Design review of a minibinder against Enterococcus shikimate kinase

The binder covers a surface of Enterococcus shikimate kinase made of several helices and the loops between them, where nonpolar patches lie among acidic and basic side chains. Every structure and binding verdict here comes from prediction rather than measurement.

Target sequence: MNAIVLIGFMGAGKTTVGRLLSQELDIPFIDFDQALVERLNMSIAEYFDQFGEEAFRNEETELLHEVMTQSAVLSTGGGIVLKELNRMALKQMKHVIFLQAEADTVYQRVLQDHNMVRPLAQRSQKDFIALYESRLPLYQEVATITVDTTKKTPETIVSELIDVVKEVL

Starting binder, 86 residues: MPSEKVKEFAEILVKIGITDEVFDMLERIGKSEGINAGLMIAYVLAGKEDPEKKEKLAEILEELEKKNKKLFDIYLRQAKRILEKQ

The predicted pose of the binder on its target:
Amino acid sequence: MNAIVLIGFMGAGKTTVGRLLSQELDIPFIDFDQALVERLNMSIAEYFDQFGEEAFRNEETELLHEVMTQSAVLSTGGGIVLKELNRMALKQMKHVIFLQAEADTVYQRVLQDHNMVRPLAQRSQKDFIALYESRLPLYQEVATITVDTTKKTPETIVSELIDVVKEVL
Amino acid sequence: MPSEKVKEFAEILVKIGITDEVFDMLERIGKSEGINAGLMIAYVLAGKEDPEKKEKLAEILEELEKKNKKLFDIYLRQAKRILEKQ
Repeated sequence: MNAIVLIGFMGAGKTTVGRLLSQELDIPFIDFDQALVERLNMSIAEYFDQFGEEAFRNEETELLHEVMTQSAVLSTGGGIVLKELNRMALKQMKHVIFLQAEADTVYQRVLQDHNMVRPLAQRSQKDFIALYESRLPLYQEVATITVDTTKKTPETIVSELIDVVKEVL
Repeated sequence: MPSEKVKEFAEILVKIGITDEVFDMLERIGKSEGINAGLMIAYVLAGKEDPEKKEKLAEILEELEKKNKKLFDIYLRQAKRILEKQ
């Protein structure tokens, strides 16, 4: 059995969609960063500071290989695709679901603040969108399924995914 | 009243900008500490040109310091290391 892996930028709804999908499929939900904390028996920040980046990246990649074999829905951090070793592991997966939305939609979801951020937003919005678009090729490289989440509820997204993942089970 | 370390952290992040390392750091702070990572990213991007937004970044970083001083110190050290590599 292989995991169903959700990837995407922060604000893409990975945790919300992931929890709902796991409930519909009646399989566990795994948050990758939470699983890292449990594996390391300390915070990610503490481990990185104590043992360094190389040691951390090795543990990160090892855990990814371990959880990939489980029958679970796995939500990942937005930066998991930044490391080549992680992309190589994800390409071996049967179900890597990219939750994609239009860049300005992602920006609004991430901010979730209708006060002071909005008046400054034009320049920071453009720079944030550029950051988002720089990562798109990395998500596209590893994704087996891409779902447009723009203007869709989490329930609608899960309904679309259920049809796809049930076909392959 | 923001500490000197909080002001330093804000200055460093704004100076570095949003690299892959800074993005990864801020996302993890957000998930582990319940702090809005998107706001931190937006204020880092805006803070180069807008001192008010750098002050908003410092306010958020002060929240991190109050919630978990040990992790605050760790992330500040990490930011300093990132800056030194540039």

Each variant adds mutations to the parent, the best binder so far, and they carry forward only if it outranks that parent.

Predicted affinity for the target improves after Asp20→Asn + Gln78→Leu. On binder helix 2, Asn20 trades a salt bridge to target Arg135 for a hydrogen bond, while binder Asp24 takes up the charge pairing. On helix 5, Gln78 only grazes target Phe48, whereas Leu78 settles against target Ala45, Phe48 and Asp49, plausibly burying more nonpolar surface. Either mutation could be responsible, and both enter the parent.

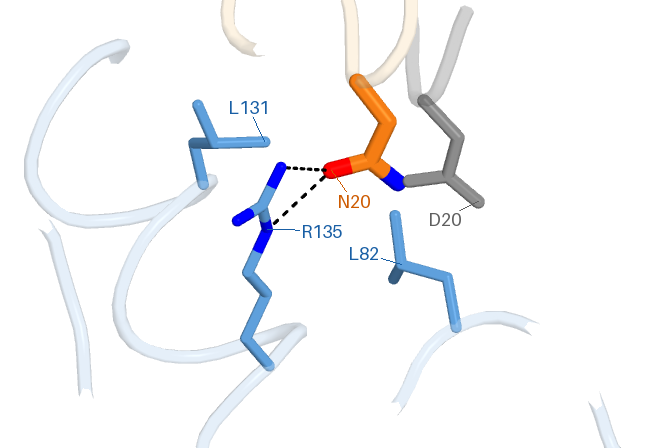
Asp20→Asn, with the old side chain gray, the new one orange, and target Leu82, Leu131 and Arg135 blue. These views use one predicted model apiece and draw its polar contacts as dashes; a bond that most other predictions lack is treated as absent in the text.

When introduced into this binder, Asp24→Tyr + Leu39→Met impairs predicted binding. On helix 2, Tyr24 gives up the salt bridge to target Arg135 and lies against target Gly79, Leu82 and Lys83. On helix 3, Met39 reaches target Val110, Leu111, His114 and Met116, where leucine hardly engages. The added packing may not repay the lost charge pair.

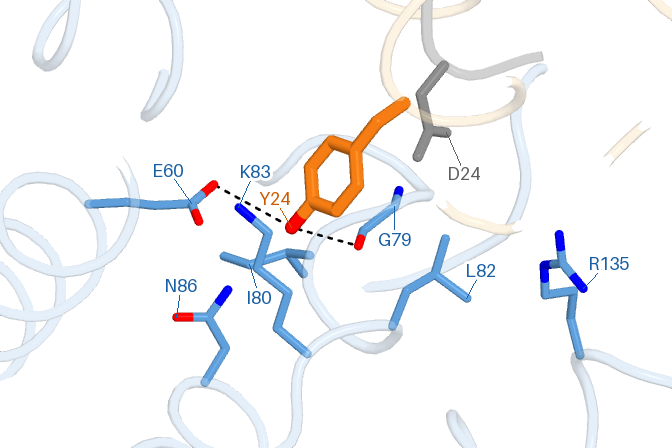
Asp24→Tyr among target Gly79, Leu82, Lys83 and Arg135.

Ile74→Phe + Leu78→Gly is flagged in the prediction as probably far looser than the parent. On helix 5, Phe74 keeps target Ala45 but exchanges target Glu46 and Asp49 for Phe48. Gly78 loses the leucine's packing, and glycine's flexibility may also weaken the helix.

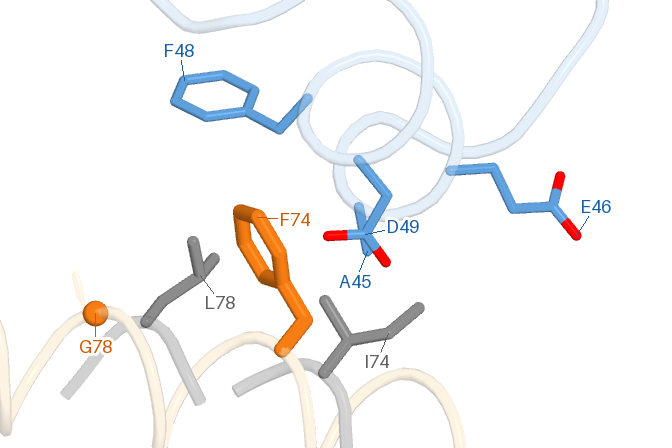
Ile74→Phe + Leu78→Gly beside target Ala45, Glu46, Phe48 and Asp49.

Taken as a pair, Arg28→Met + Arg77→Lys appears to disfavor modelled binding. Met28 on helix 2 stays against target Ile44 and removes a like charge near target Arg57, while Lys77 on helix 5 preserves the salt bridge to target Asp49. These contacts do not explain the decline.

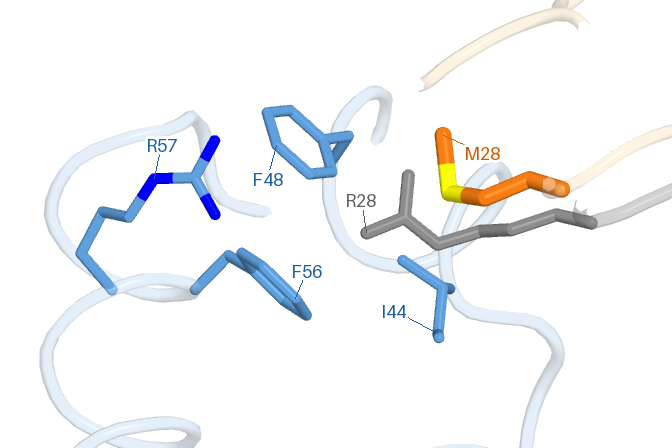
Arg28→Met near target Ile44, Phe48, Phe56 and Arg57.

Computed affinity falls sharply after Asn20→Met + Arg81→Ser. Met20 rests on target Leu82, Leu131 and Arg135 without the asparagine's hydrogen bond. On helix 5, the short, neutral Ser81 loses the salt bridge to target Asp49. Either polar loss could matter.

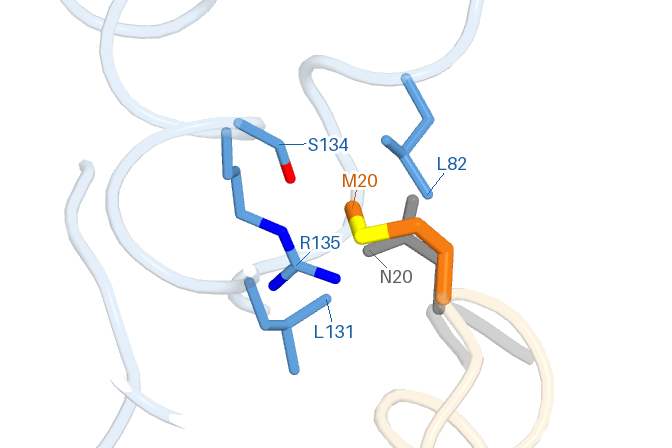
Asn20→Met beside target Leu82, Leu131, Ser134 and Arg135.

In this binder, Ile41→Val + Leu78→Phe is predicted to impair binding. On helix 3, the smaller Val41 keeps target Phe128 but swaps target Met10 for Val110. Phe78 meets the same target residues as leucine, so the ring seems to add bulk without finding new partners.

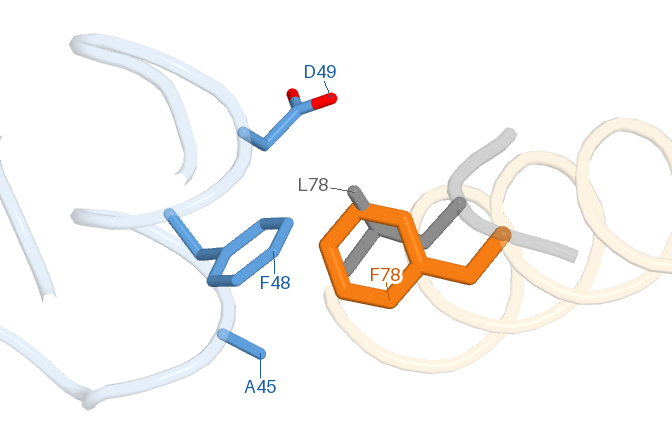
Leu78→Phe beside target Ala45, Phe48 and Asp49.

Taken together, Ile41→Trp + Leu45→Phe appears to disfavor predicted binding. On helix 3, Trp41 leaves target Met10 and adds target Tyr107, Ser124 and Asp127, while Phe45 loses target Phe128 and a backbone hydrogen bond to target Ser124. The large rings may be trading nonpolar partners for less suitable polar ones.

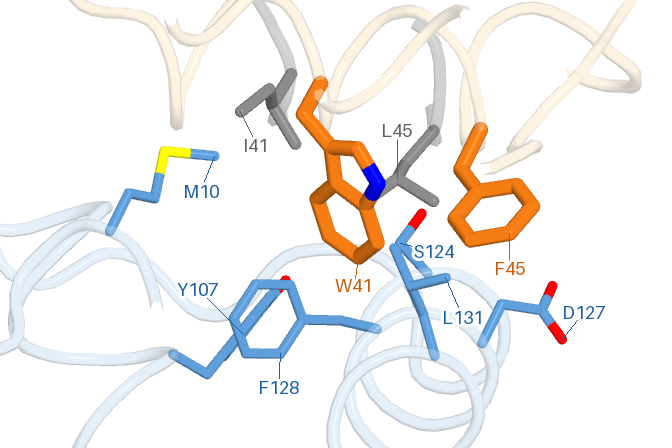
Ile41→Trp + Leu45→Phe among target Met10, Tyr107, Ser124, Asp127 and Phe128.

Val22→Gln + Leu39→Pro is modelled as probably tighter than the parent. Gln22 on helix 2 just brushes target Glu53, where valine has no steady partner, and position 39 moves from grazing target Met116 to grazing Val110 and Leu111. The binder shifts, however, and its Asn20 gains hydrogen bonds to target Ser134 and the Leu131 backbone, suggesting an indirect benefit. Both mutations enter the parent.

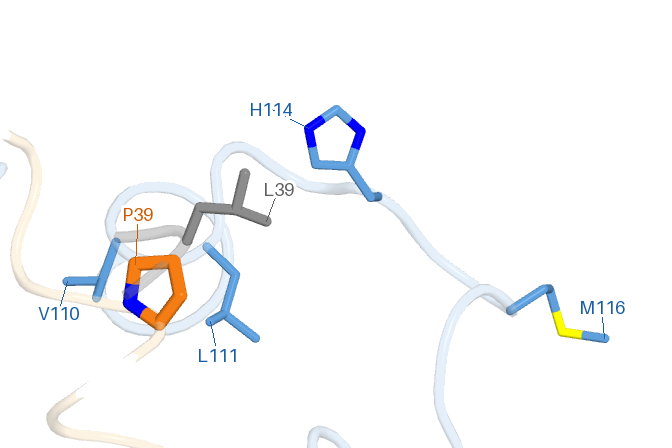
Leu39→Pro near target Val110, Leu111, His114 and Met116.

Expected affinity is greatly reduced after Met25→Gln + Asp50→Leu. Gln25 on helix 2 still touches target Phe48, though an amide may suit that ring less than methionine does. In a binder loop, Leu50 replaces the salt bridge to target Arg123 with packing against target Leu120.

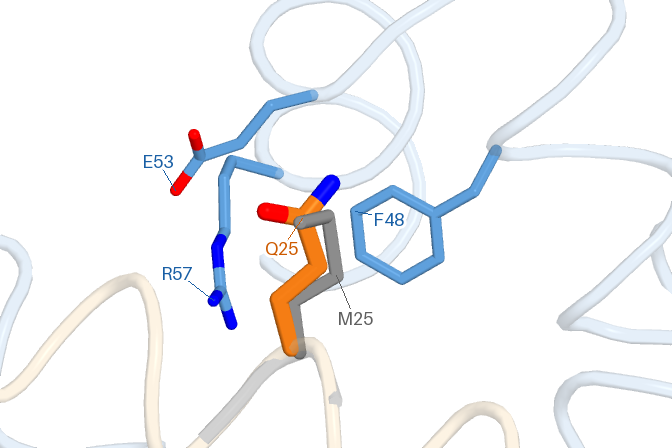
Met25→Gln beside target Phe48, Glu53 and Arg57.

Introducing Asp24→Lys + Leu45→Ile severely impairs predicted binding. In the parent, Asp24 pairs with target Arg57 and hydrogen bonds to the target Gly79 backbone, while binder Leu45 lies against target Phe128. The variant cannot be placed reliably, so its contacts are unknown, and repulsion between the lysine and that arginine is only a possibility.

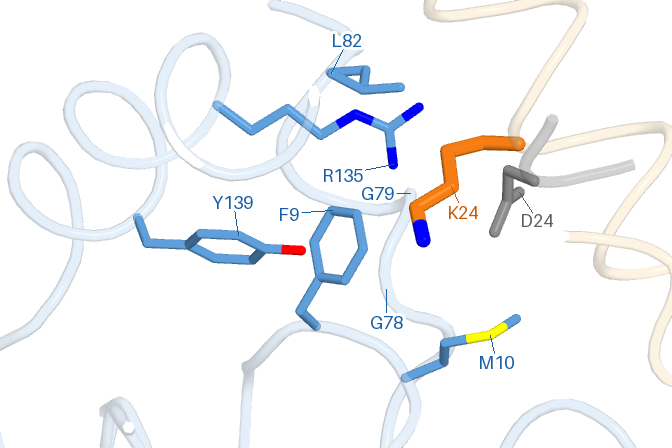
Asp24→Lys with target Phe9, Met10, Gly79, Leu82 and Arg135.

The prediction flags Ser32→Val + Arg81→Met as probably much looser than the parent. Val32 on helix 2 keeps target Ile44 and adds target Val37. Uncharged Met81 loses both the salt bridge and the backbone hydrogen bond to target Asp49, which seems the likelier cost.

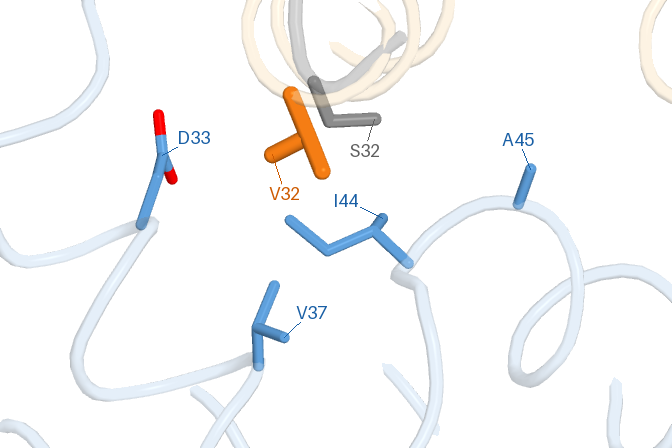
Ser32→Val near target Asp33, Val37, Ile44 and Ala45.

As a pair, Asn20→Asp + Pro39→Leu appears to disfavor computed binding. Both restore starting residues. Asp20 regains a salt bridge with target Arg135 but loses the hydrogen bonds to target Ser134 and the Leu131 backbone, perhaps because a carboxylate cannot donate them as an amide can. Leu39 finds no lasting partner.

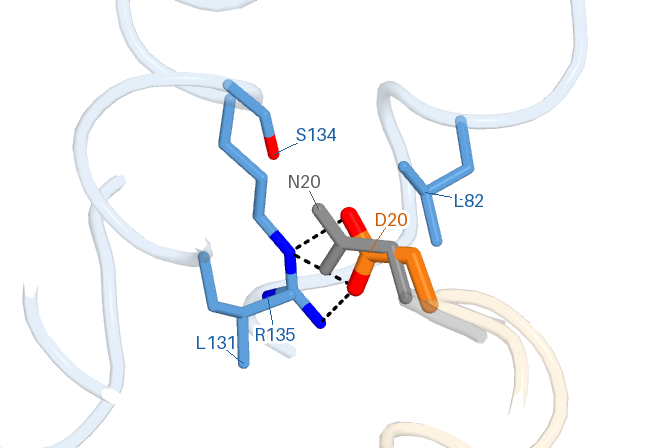
Asn20→Asp beside target Leu82, Leu131, Ser134 and Arg135.

Modelled affinity drops steeply after Met25→Ser + Ala46→Trp. Ser25 keeps target Phe48 and adds hydrogen bonds to target Glu53 and Arg57. In the loop after helix 3, Trp46 presses on target Asp127 and Leu131, where alanine only skims the surface. The binder shifts and its Asn20 leaves target Leu131, possibly crowded out by the tryptophan.

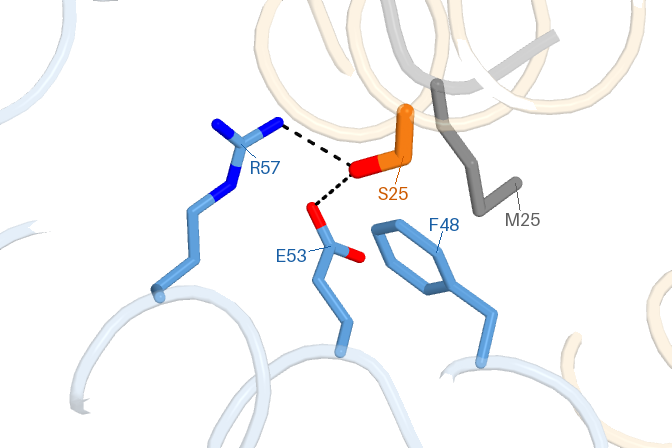
Met25→Ser beside target Phe48, Glu53 and Arg57.

Placed in this binder, Tyr43→Phe + Arg81→Met is expected to impair binding greatly. Phe43 on helix 3 sits against target Leu120 just as tyrosine does, while Met81 again lets go of target Asp49. That points toward the arginine, although a role for the tyrosine hydroxyl is not excluded.

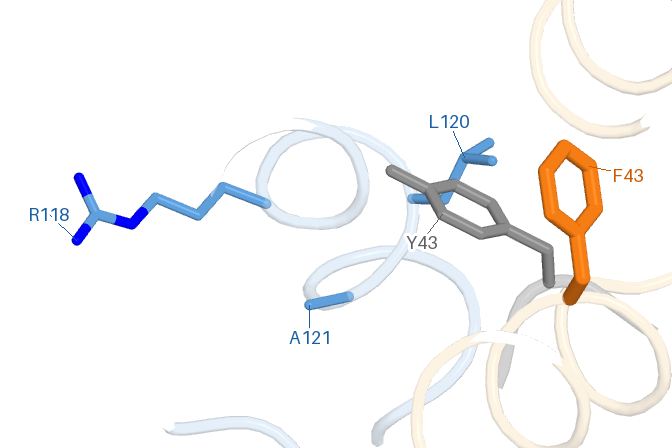
Tyr43→Phe near target Arg118, Leu120 and Ala121.

Asn20→Ile + Ile29→Phe is computed as probably far looser than the parent. Ile20 keeps its packing partners and bonds to target Arg135 through its backbone, but its side chain cannot replace the amide's hydrogen bonds. Phe29 on helix 2 adds target Ile44 to Ala45 and Phe48, and its bulk may disturb the nearby fit.

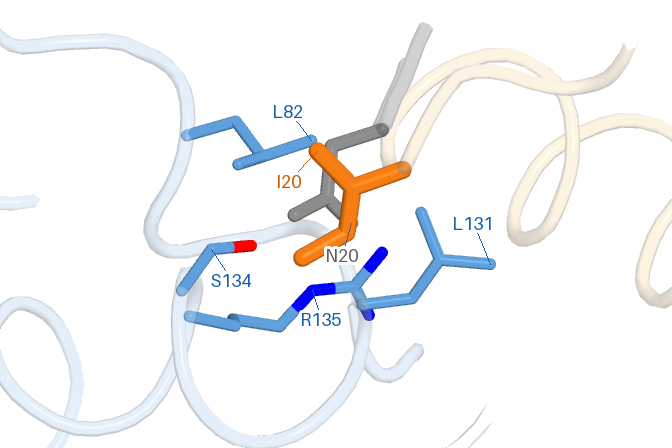
Asn20→Ile beside target Leu82, Leu131, Ser134 and Arg135.

Taken jointly, Phe23→Asp + Leu45→Met appears to strongly disfavor predicted binding. Phe23 on helix 2 nestles among target Phe9, Met10, Phe128 and Leu131. Asp23 keeps only Leu131 of these, and a new salt bridge to target Arg135 probably cannot offset vacating a hydrophobic patch. Met45 also loses the leucine's contact with target Phe128.

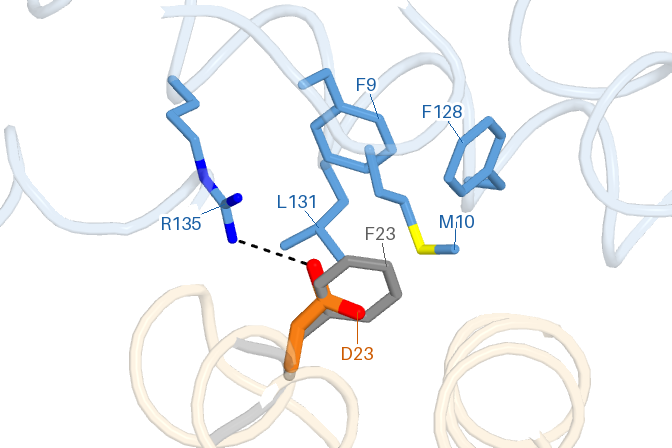
Phe23→Asp among target Phe9, Met10, Phe128, Leu131 and Arg135.

Predicted affinity is much lower after Arg28→Tyr + Glu33→Asp. Tyr28 lies against target Ile44 and Phe56 but forfeits the arginine's salt bridges to target Asp33 and Glu60. Also on helix 2, the binder's shorter Asp33 no longer reaches target Ala45. The binder shifts and loses hydrogen bonds at its Asn20, so the cost may spread beyond the mutated sites.

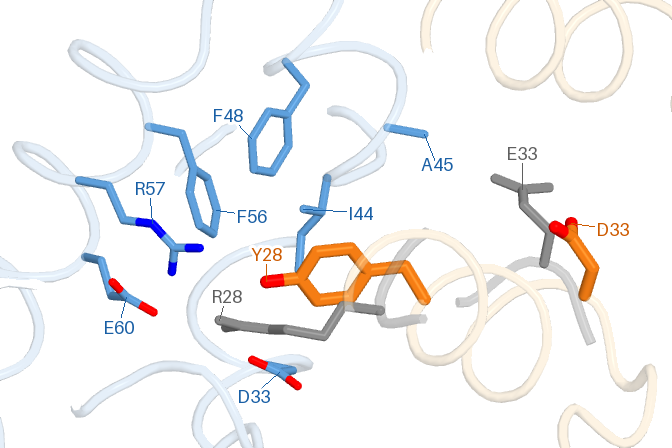
Arg28→Tyr + Glu33→Asp near target Asp33, Ile44, Ala45, Phe56 and Glu60.

The best design overall carries Asp20→Asn + Val22→Gln + Leu39→Pro + Gln78→Leu. It is predicted to bind far better than the start, with a confidently modelled interface.

Final binder: MPSEKVKEFAEILVKIGITNEQFDMLERIGKSEGINAGPMIAYVLAGKEDPEKKEKLAEILEELEKKNKKLFDIYLRLAKRILEKQ

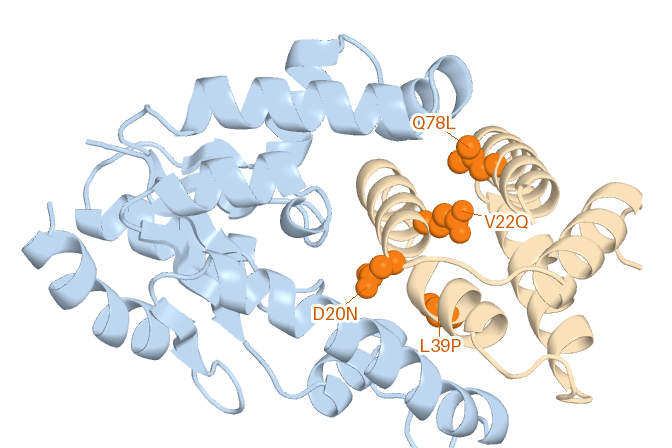
The whole final complex, with the target pale blue, the binder pale orange, and side chains that differ from the start as orange spheres.

Since all mutations come in pairs, preferences at single positions are inferences. On binder helix 2, the predictions favor an amide at 20 for hydrogen bonds to target Leu131, Ser134 and Arg135, and an aromatic ring at 23 for the patch around target Phe9, Met10 and Phe128. They also favor an acid at 24 facing target Arg57, methionine at 25 against target Phe48, and arginine at 28 for target Asp33 and Glu60.

On helix 5, they favor arginine at 81, paired with target Asp49, and aliphatic side chains at 74 and 78, though Leu78 is not among the final model's steady contacts. Elsewhere they favor leucine at 45 against target Phe128 and an acid at 50 for target Arg123, with binder Gln22 and Pro39 kept together. They weigh against hydrophobic replacements at 20, removing or reversing paired charges, and large rings at 29, 41, 45, 46, 74 or 78, even where these add contacts.